# A nanobody against CutA

A helical glutamate, ringed by polar and aromatic nanobody side chains, marks the site studied here on the divalent-cation tolerance protein CutA from Candidatus Pantoea edessiphila. All structures, and all gains, losses and ties, are computed estimates rather than measurements.

Target: MSVIIVISTIPKQQADRIAKKLLESRLAACITLIPGVISYYFWDNKLQKTNEFQMLIKSDQINQERLLNLLREIHPYELPELLVIPIQYADEKYNVWLKECLTKIK

Starting nanobody: DVQLVESGGGVVQPGGSLRLSCVASGYSISSLSLGWYRQAPGKEREKVAHINIYDDIIYADSAKGRFTISRDESKNTVYLQMNSLRPEDTAAYYCRAYNVDSLRIYWGQGTLVTVSS

This is the structural model for those sequences.
Amino acid sequence: MSVIIVISTIPKQQADRIAKKLLESRLAACITLIPGVISYYFWDNKLQKTNEFQMLIKSDQINQERLLNLLREIHPYELPELLVIPIQYADEKYNVWLKECLTKIK
Amino acid sequence: DVQLVESGGGVVQPGGSLRLSCVASGYSISSLSLGWYRQAPGKEREKVAHINIYDDIIYADSAKGRFTISRDESKNTVYLQMNSLRPEDTAAYYCRAYNVDSLRIYWGQGTLVTVSS
Repeated sequence: MSVIIVISTIPKQQADRIAKKLLESRLAACITLIPGVISYYFWDNKLQKTNEFQMLIKSDQINQERLLNLLREIHPYELPELLVIPIQYADEKYNVWLKECLTKIK
Repeated sequence: DVQLVESGGGVVQPGGSLRLSCVASGYSISSLSLGWYRQAPGKEREKVAHINIYDDIIYADSAKGRFTISRDESKNTVYLQMNSLRPEDTAAYYCRAYNVDSLRIYWGQGTLVTVSS
């Protein structure tokens, strides 16, 4: 099982250019942006309510570490949400397409 | 390859200021995610400040309000302006670059900062 989804929230202002950079790096095959997301959480003991985009980043386990490293380096937040979901099942044709989009480690 | 050369370290009294410079060669800093790290004797190296290719800036809690990271693309240089220096800021300071195109990390040789009376 090699397909993963990386989940990361991001400000609206940064979402488009970061999605493009991730695709250009060949560390992600597809980025789905979900607009209109509202995050609630405590920061410094204060309740926060933040309007954001949710990134769903489709990649594979081989590229996971490099993908996360790139995200950490270009993400605007000090403590970005970076969660990895392993995909239990990917349809065969989709999996082939996904691998073709991704870099063979150079 | 990217080469990083730090300068600007030295000995300064508490409350003083220093400006560190890190000159990059071999690649444009427009494609480098840049940071300053420090390592005090007997401690682990820690991030001090970071500026990404989009000019988003992050500071460690110990640096907020006192240190300023900036860059000058015309000189291919990243700076760390350190104000209100304290003895606990004494460390070797290292420039770090992450090349967003090659996905490689590069370190400078370090420059020593000593804050003492």

Numbering is sequential along each chain, not by an antibody scheme. The glutamate, target E73, hydrogen-bonds to binder S33 (CDR1) and H50 (CDR2) and forms a salt bridge with R96 (CDR3). Around it the target offers helical Q14, R17, I18, K21, R66, N69, L70 and I74, and loop residues L27 and H75 through E78. Each trial modifies the current lead, initially the starting nanobody.

Trial 1. Y98->K replaces a CDR3 ring that rests against target L70 and E73. The variant is predicted to be strongly affinity-lowering. No reliable binding mode emerges. Lysine could in principle pair with E73, but probably cannot replace the ring's broad nonpolar face.

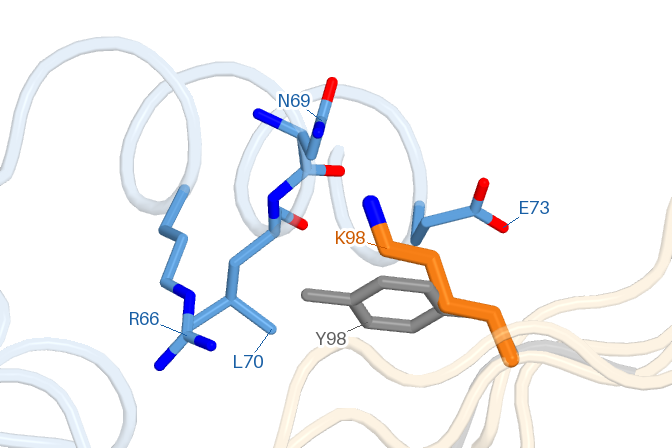
Y98->K is overlaid on the earlier pose near R66, N69, L70 and E73, with the old side chain gray, the new one orange and target residues blue. Here and below, any dashes link polar atoms that lie close in one sampled model; the text counts only contacts that most of the models share.

Trial 2. Y59->A shortens a CDR2 residue that only grazes target E78. After this substitution, the binder is expected to show about the same affinity as the current lead. Alanine keeps the marginal contact, suggesting that the ring contributes little. The lead retains Y59.

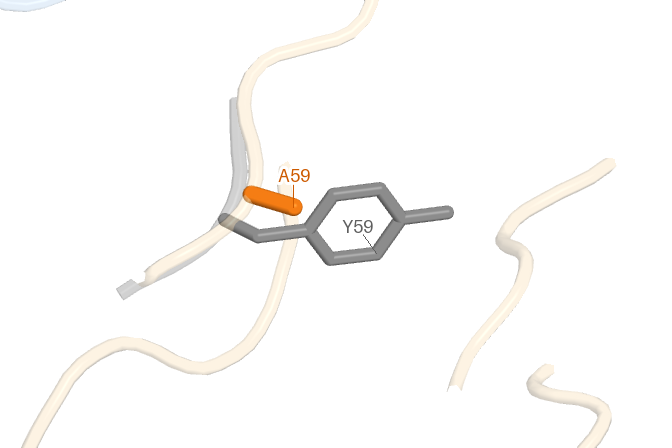
Y59->A is shown with no target residue close enough to draw.

Trial 3. Y54->D/I58->H/D101->Q alters two CDR2 residues, which lie against target R17 and E78 respectively, and CDR3's salt bridge to target K21. In the model, the change seems to hurt badly. The complex cannot be placed with confidence. Lost packing and lost charge pairing are both plausible causes.

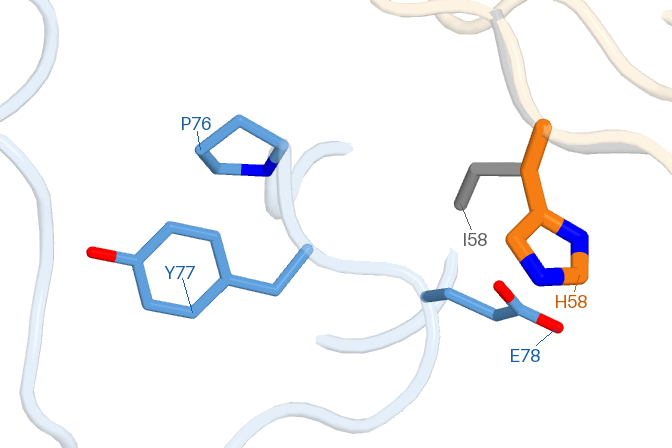
I58->H is overlaid on the earlier pose beside target P76, Y77 and E78.

Trial 4. D56->T/V100->G changes a CDR2 aspartate that hydrogen-bonds to target Q14 and touches P76, and a CDR3 valine resting on K21 and L70. The pair is expected to weaken the complex greatly. No dependable pose results. Glycine may leave L70 uncovered and loosen the loop, though threonine could also be responsible.

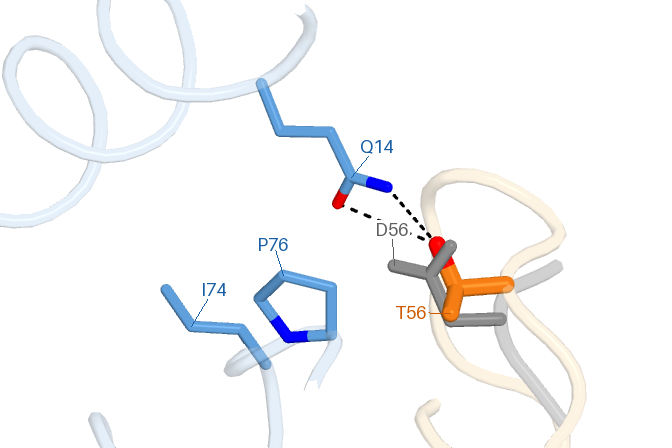
D56->T is shown with target Q14, I74 and P76.

Trial 5. Y54->F removes the hydroxyl from the ring lying against target R17. This seems to help predicted binding, and the variant becomes the current lead. F54 keeps R17 and also reaches I18. A wholly nonpolar ring likely suits the patch formed by isoleucine and the arginine's aliphatic stem.

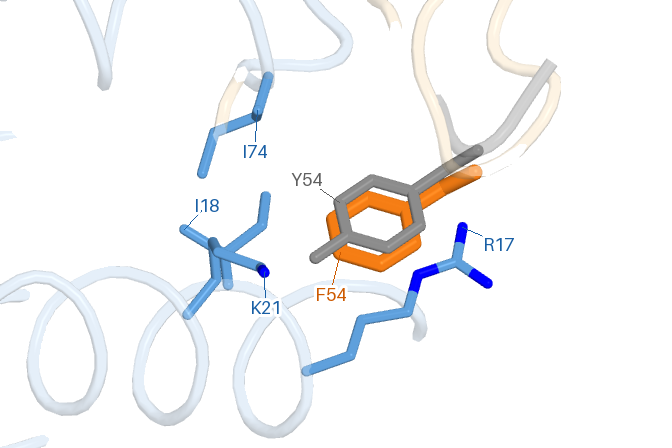
Y54->F is shown among target R17, I18, K21 and I74.

Trial 6. F54->T/D56->S/Y98->R replaces the ring on target R17 and I18, the hydrogen-bond partner of Q14, and the ring on L70 and E73. Predicted binding is sharply reduced. The model finds no convincing arrangement. Removing both aromatic faces is a likely cause, and the serine cannot be judged separately here.

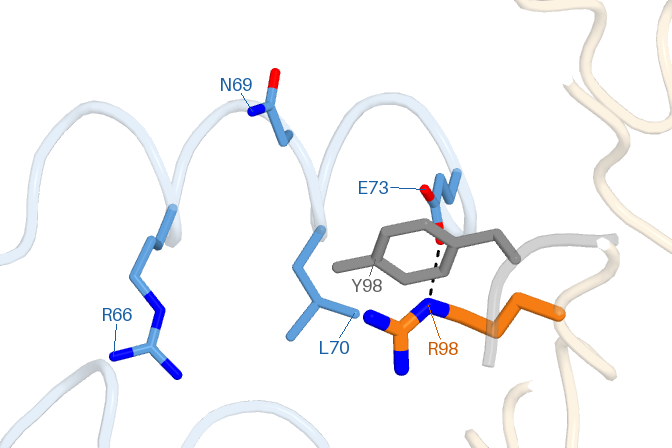
Y98->R is shown with target R66, N69, L70 and E73.

Trial 7. L103->Q makes polar a CDR3 leucine that sits against target L27, R66 and L70. The variant is predicted to be affinity-lowering. Glutamine keeps L27 and hydrogen-bonds to R66 but gives up L70, while binder V100 and D101 both lose target K21. The new bond apparently does not repay the lost packing and salt bridge.

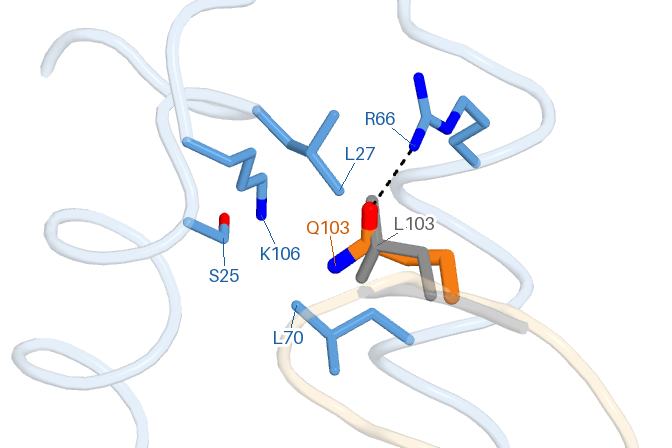
L103->Q is shown near target L27, R66 and L70.

Trial 8. D56->S/Y98->F changes the residue contacting target Q14 and P76 and the ring over L70 and E73. The binder is expected to gain affinity, and both substitutions enter the current lead. S56 preserves the aspartate's contacts, F98 adds N69, and F54 now reaches I74. Binder H50 stops packing against E73, while binder D61 no longer sits near the like-charged target E78. Better packing and less repulsion may both contribute, but neither substitution is isolated.

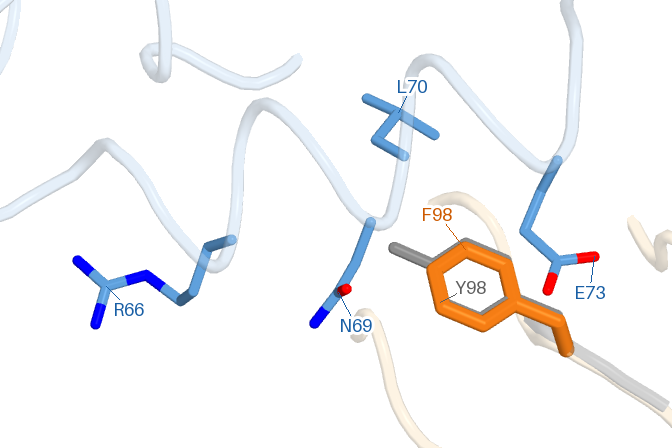
Y98->F is shown with target R66, N69, L70 and E73.

Trial 9. S33->R/F54->Y enlarges the serine bonded to target E73's side chain and backbone, and restores the hydroxyl to the ring on R17, I18 and I74. The change seems to hurt predicted binding severely. R33 gains a salt bridge to E73 and Y54 bonds to R17's backbone, yet binder residues 52 to 54 all lose their packing on I74, and L103 leaves L27. The added bulk may push the binder off its nonpolar contacts.

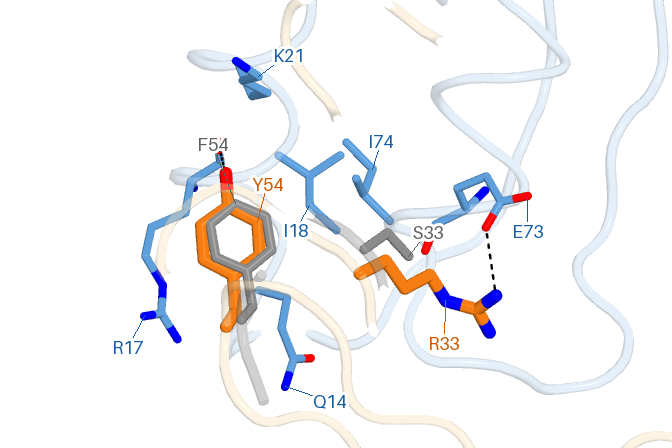
F54->Y and S33->R are shown with target R17, I18, E73 and I74.

Trial 10. F54->L/V100->M/D101->W replaces the ring on target R17, I18 and I74, the valine on K21 and L70, and the salt bridge to K21. The set is expected to weaken the complex greatly. Its placement is uncertain. Hydrophobicity alone seems insufficient, perhaps because shape and charge pairing change together.

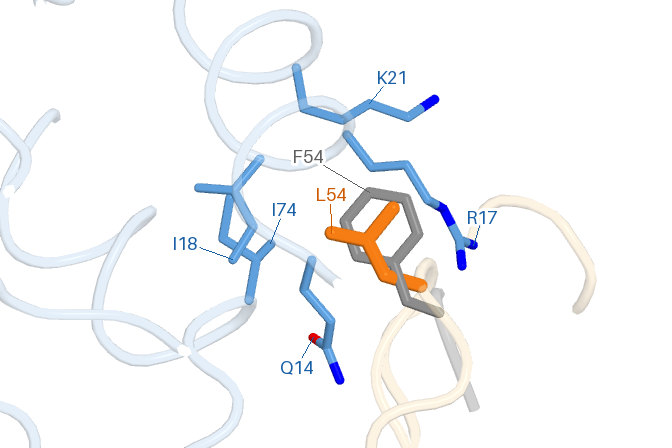
F54->L is shown with target Q14, R17, I18, K21 and I74.

Trial 11. S33->Y/I58->Y puts rings in place of the serine bonded to target E73 and the isoleucine against E78. This seems to hurt predicted binding badly. No credible pose is obtained. Crowding at position 33 would fit trial 9, although neither trial tests that position alone.

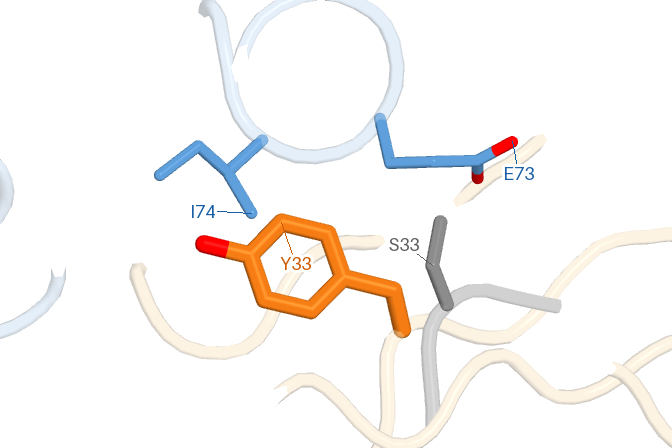
S33->Y is shown beside target E73 and I74.

Trial 12. S33->A/V100->T/S102->T changes the serine bonded to target E73, the valine on K21 and L70, and a CDR3 serine with no lasting target contact. Predicted binding improves, and all three substitutions join the current lead. A33 only brushes E73, and T102 still makes no stable contact. T100 keeps L70 and hydrogen-bonds to K21 through both backbone and side chain. Threonine's valine-like shape with an added hydroxyl is a plausible explanation, though the credit cannot be divided.

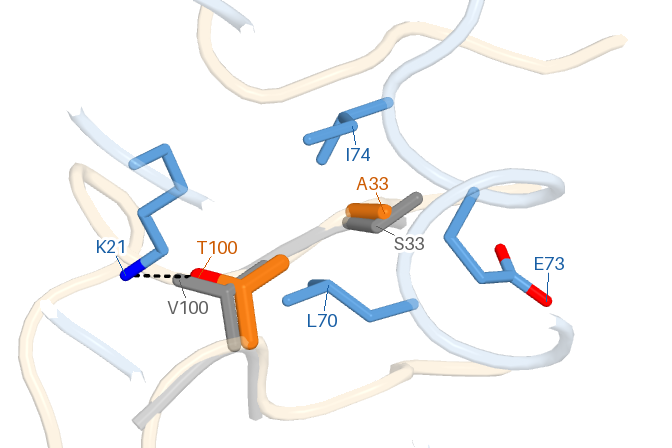
V100->T and S33->A are shown with target K21, L70, E73 and I74.

Trial 13. I58->R/R96->L replaces the isoleucine against target E78 and the arginine paired with E73. The variant is predicted to be strongly affinity-lowering. R58 bonds to the backbone of H75 and Y77 and lies against Y77 and E78, while L96 loses touch with the target. These loop contacts probably cannot compensate for leaving E73 without its salt bridge.

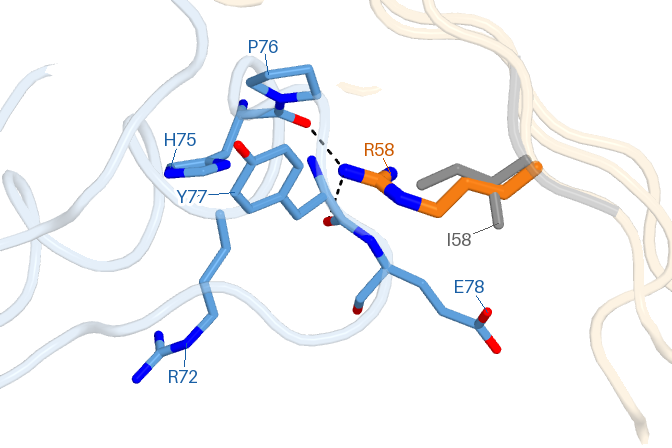
I58->R is shown along target H75, P76, Y77 and E78.

Trial 14. N52->D/T100->L changes a CDR2 asparagine that touches target I74 and bonds to its backbone, and the threonine contacting K21 and L70. The binder is expected to show a large loss in affinity. No pose is well supported. Aspartate cannot donate a side-chain hydrogen bond as asparagine does, and leucine lacks threonine's hydroxyl, so either may be responsible.

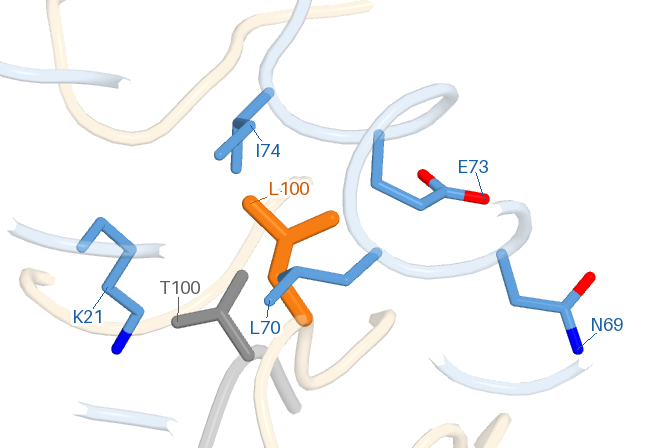
T100->L is overlaid on the earlier pose near target K21, L70, E73 and I74.

Trial 15. R96->K/F98->H alters the salt bridge to target E73 and the ring spanning N69, L70 and E73. In the model, the change seems to hurt greatly. K96 keeps the salt bridge and A33 settles against E73, but H98 loses L70. The smaller, more polar ring is the likelier cause.

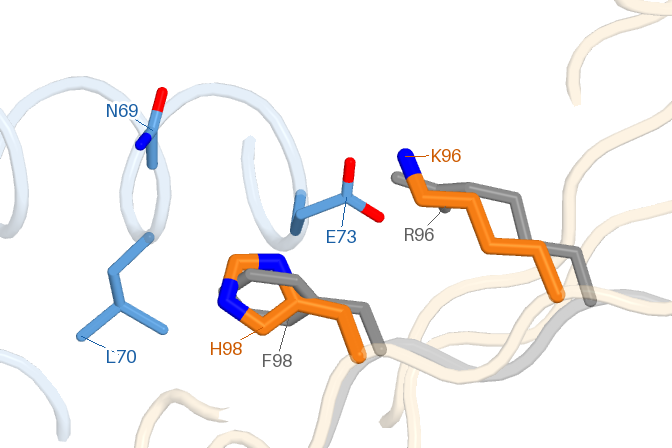
F98->H and R96->K are shown with target N69, L70 and E73.

Trial 16. F98->W enlarges the ring on target N69, L70 and E73. It is expected to weaken the complex greatly. Tryptophan keeps those partners, but binder L103 loses L70. The indole may crowd its neighbor, although the contacts only partly explain so large a loss.

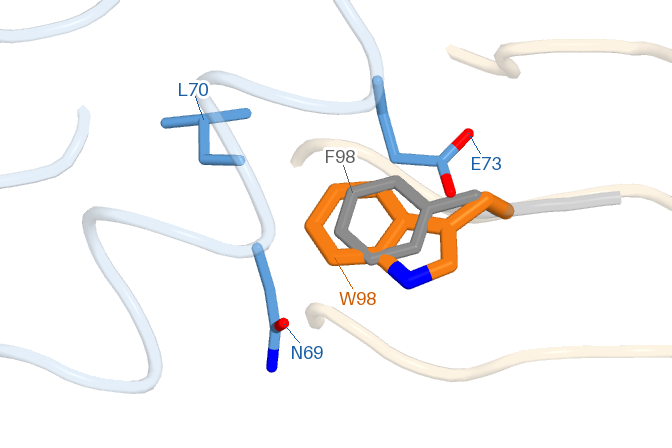
F98->W is shown with target N69, L70 and E73.

Trial 17. F98->H alone replaces that same ring across target N69, L70 and E73. This seems to hurt predicted binding severely. Histidine retains only E73, supporting the need for nonpolar cover over L70. This substitution could therefore account for trial 15, leaving K96 unresolved.

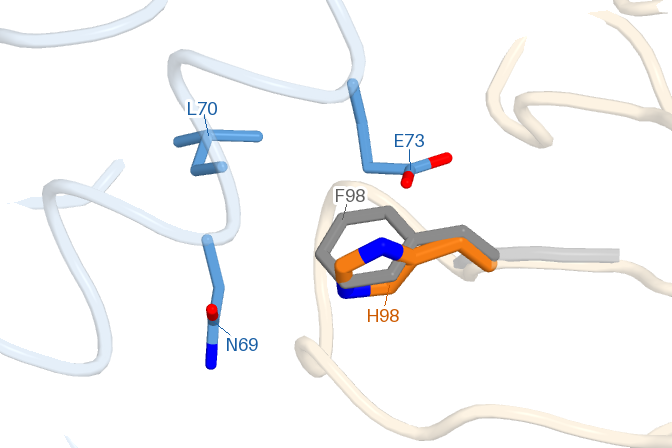
F98->H is shown with target N69, L70 and E73.

Trial 18. F54->I/D101->S/L103->A removes the ring on target R17, I18 and I74, the salt bridge to K21, and the leucine against L27, R66 and L70. Predicted binding falls steeply. No trustworthy complex emerges, probably because several separate supports are weakened at once.

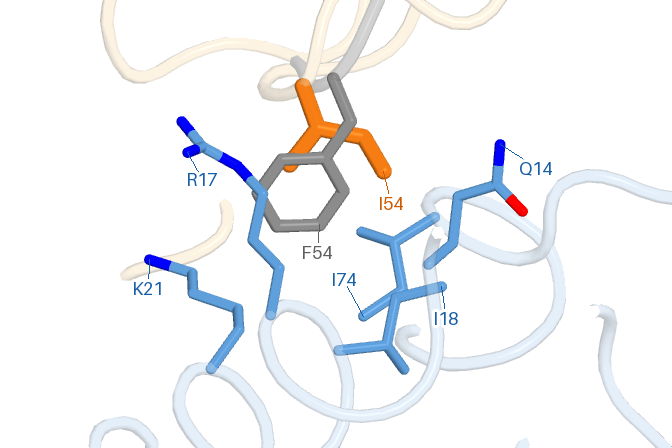
F54->I is shown with target Q14, R17, I18, K21 and I74.

The best design comes from trial 12 and carries S33->A/Y54->F/D56->S/Y98->F/V100->T/S102->T. Its interface is modelled with confidence, and it is predicted to bind far better than the starting nanobody.

Final nanobody: DVQLVESGGGVVQPGGSLRLSCVASGYSISSLALGWYRQAPGKEREKVAHINIFDSIIYADSAKGRFTISRDESKNTVYLQMNSLRPEDTAAYYCRAFNTDTLRIYWGQGTLVTVSS

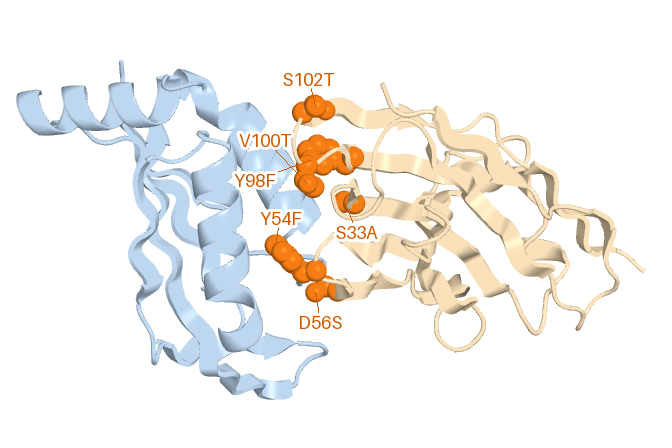
The final complex shows the target in pale blue and the binder in pale orange, with side chains that differ from the start as orange spheres.

The predictions favor closely fitted nonpolar packing around a few polar anchors. The best-supported choices are phenylalanine at binder position 54, against target R17, I18 and I74; phenylalanine at 98, across N69, L70 and E73; and leucine at 103, against L27, R66 and L70.

The favored polar arrangement keeps binder H50 and R96 on target E73, N52 on the I74 backbone, S56 on Q14, and T100 and D101 on K21. Position 33 stays small and I58 rests on E78, while Y59 appears dispensable. Apart from Y59, these preferences rest on modelled contacts and combined substitutions, so they are less certain.

The predictions argue against lysine, histidine or tryptophan at 98 and glutamine at 103, and more tentatively against bulk at 33 or a nonaromatic residue at 54. Above all, they disfavor gaining a hydrogen bond or salt bridge at the cost of packing on target L70 or I74.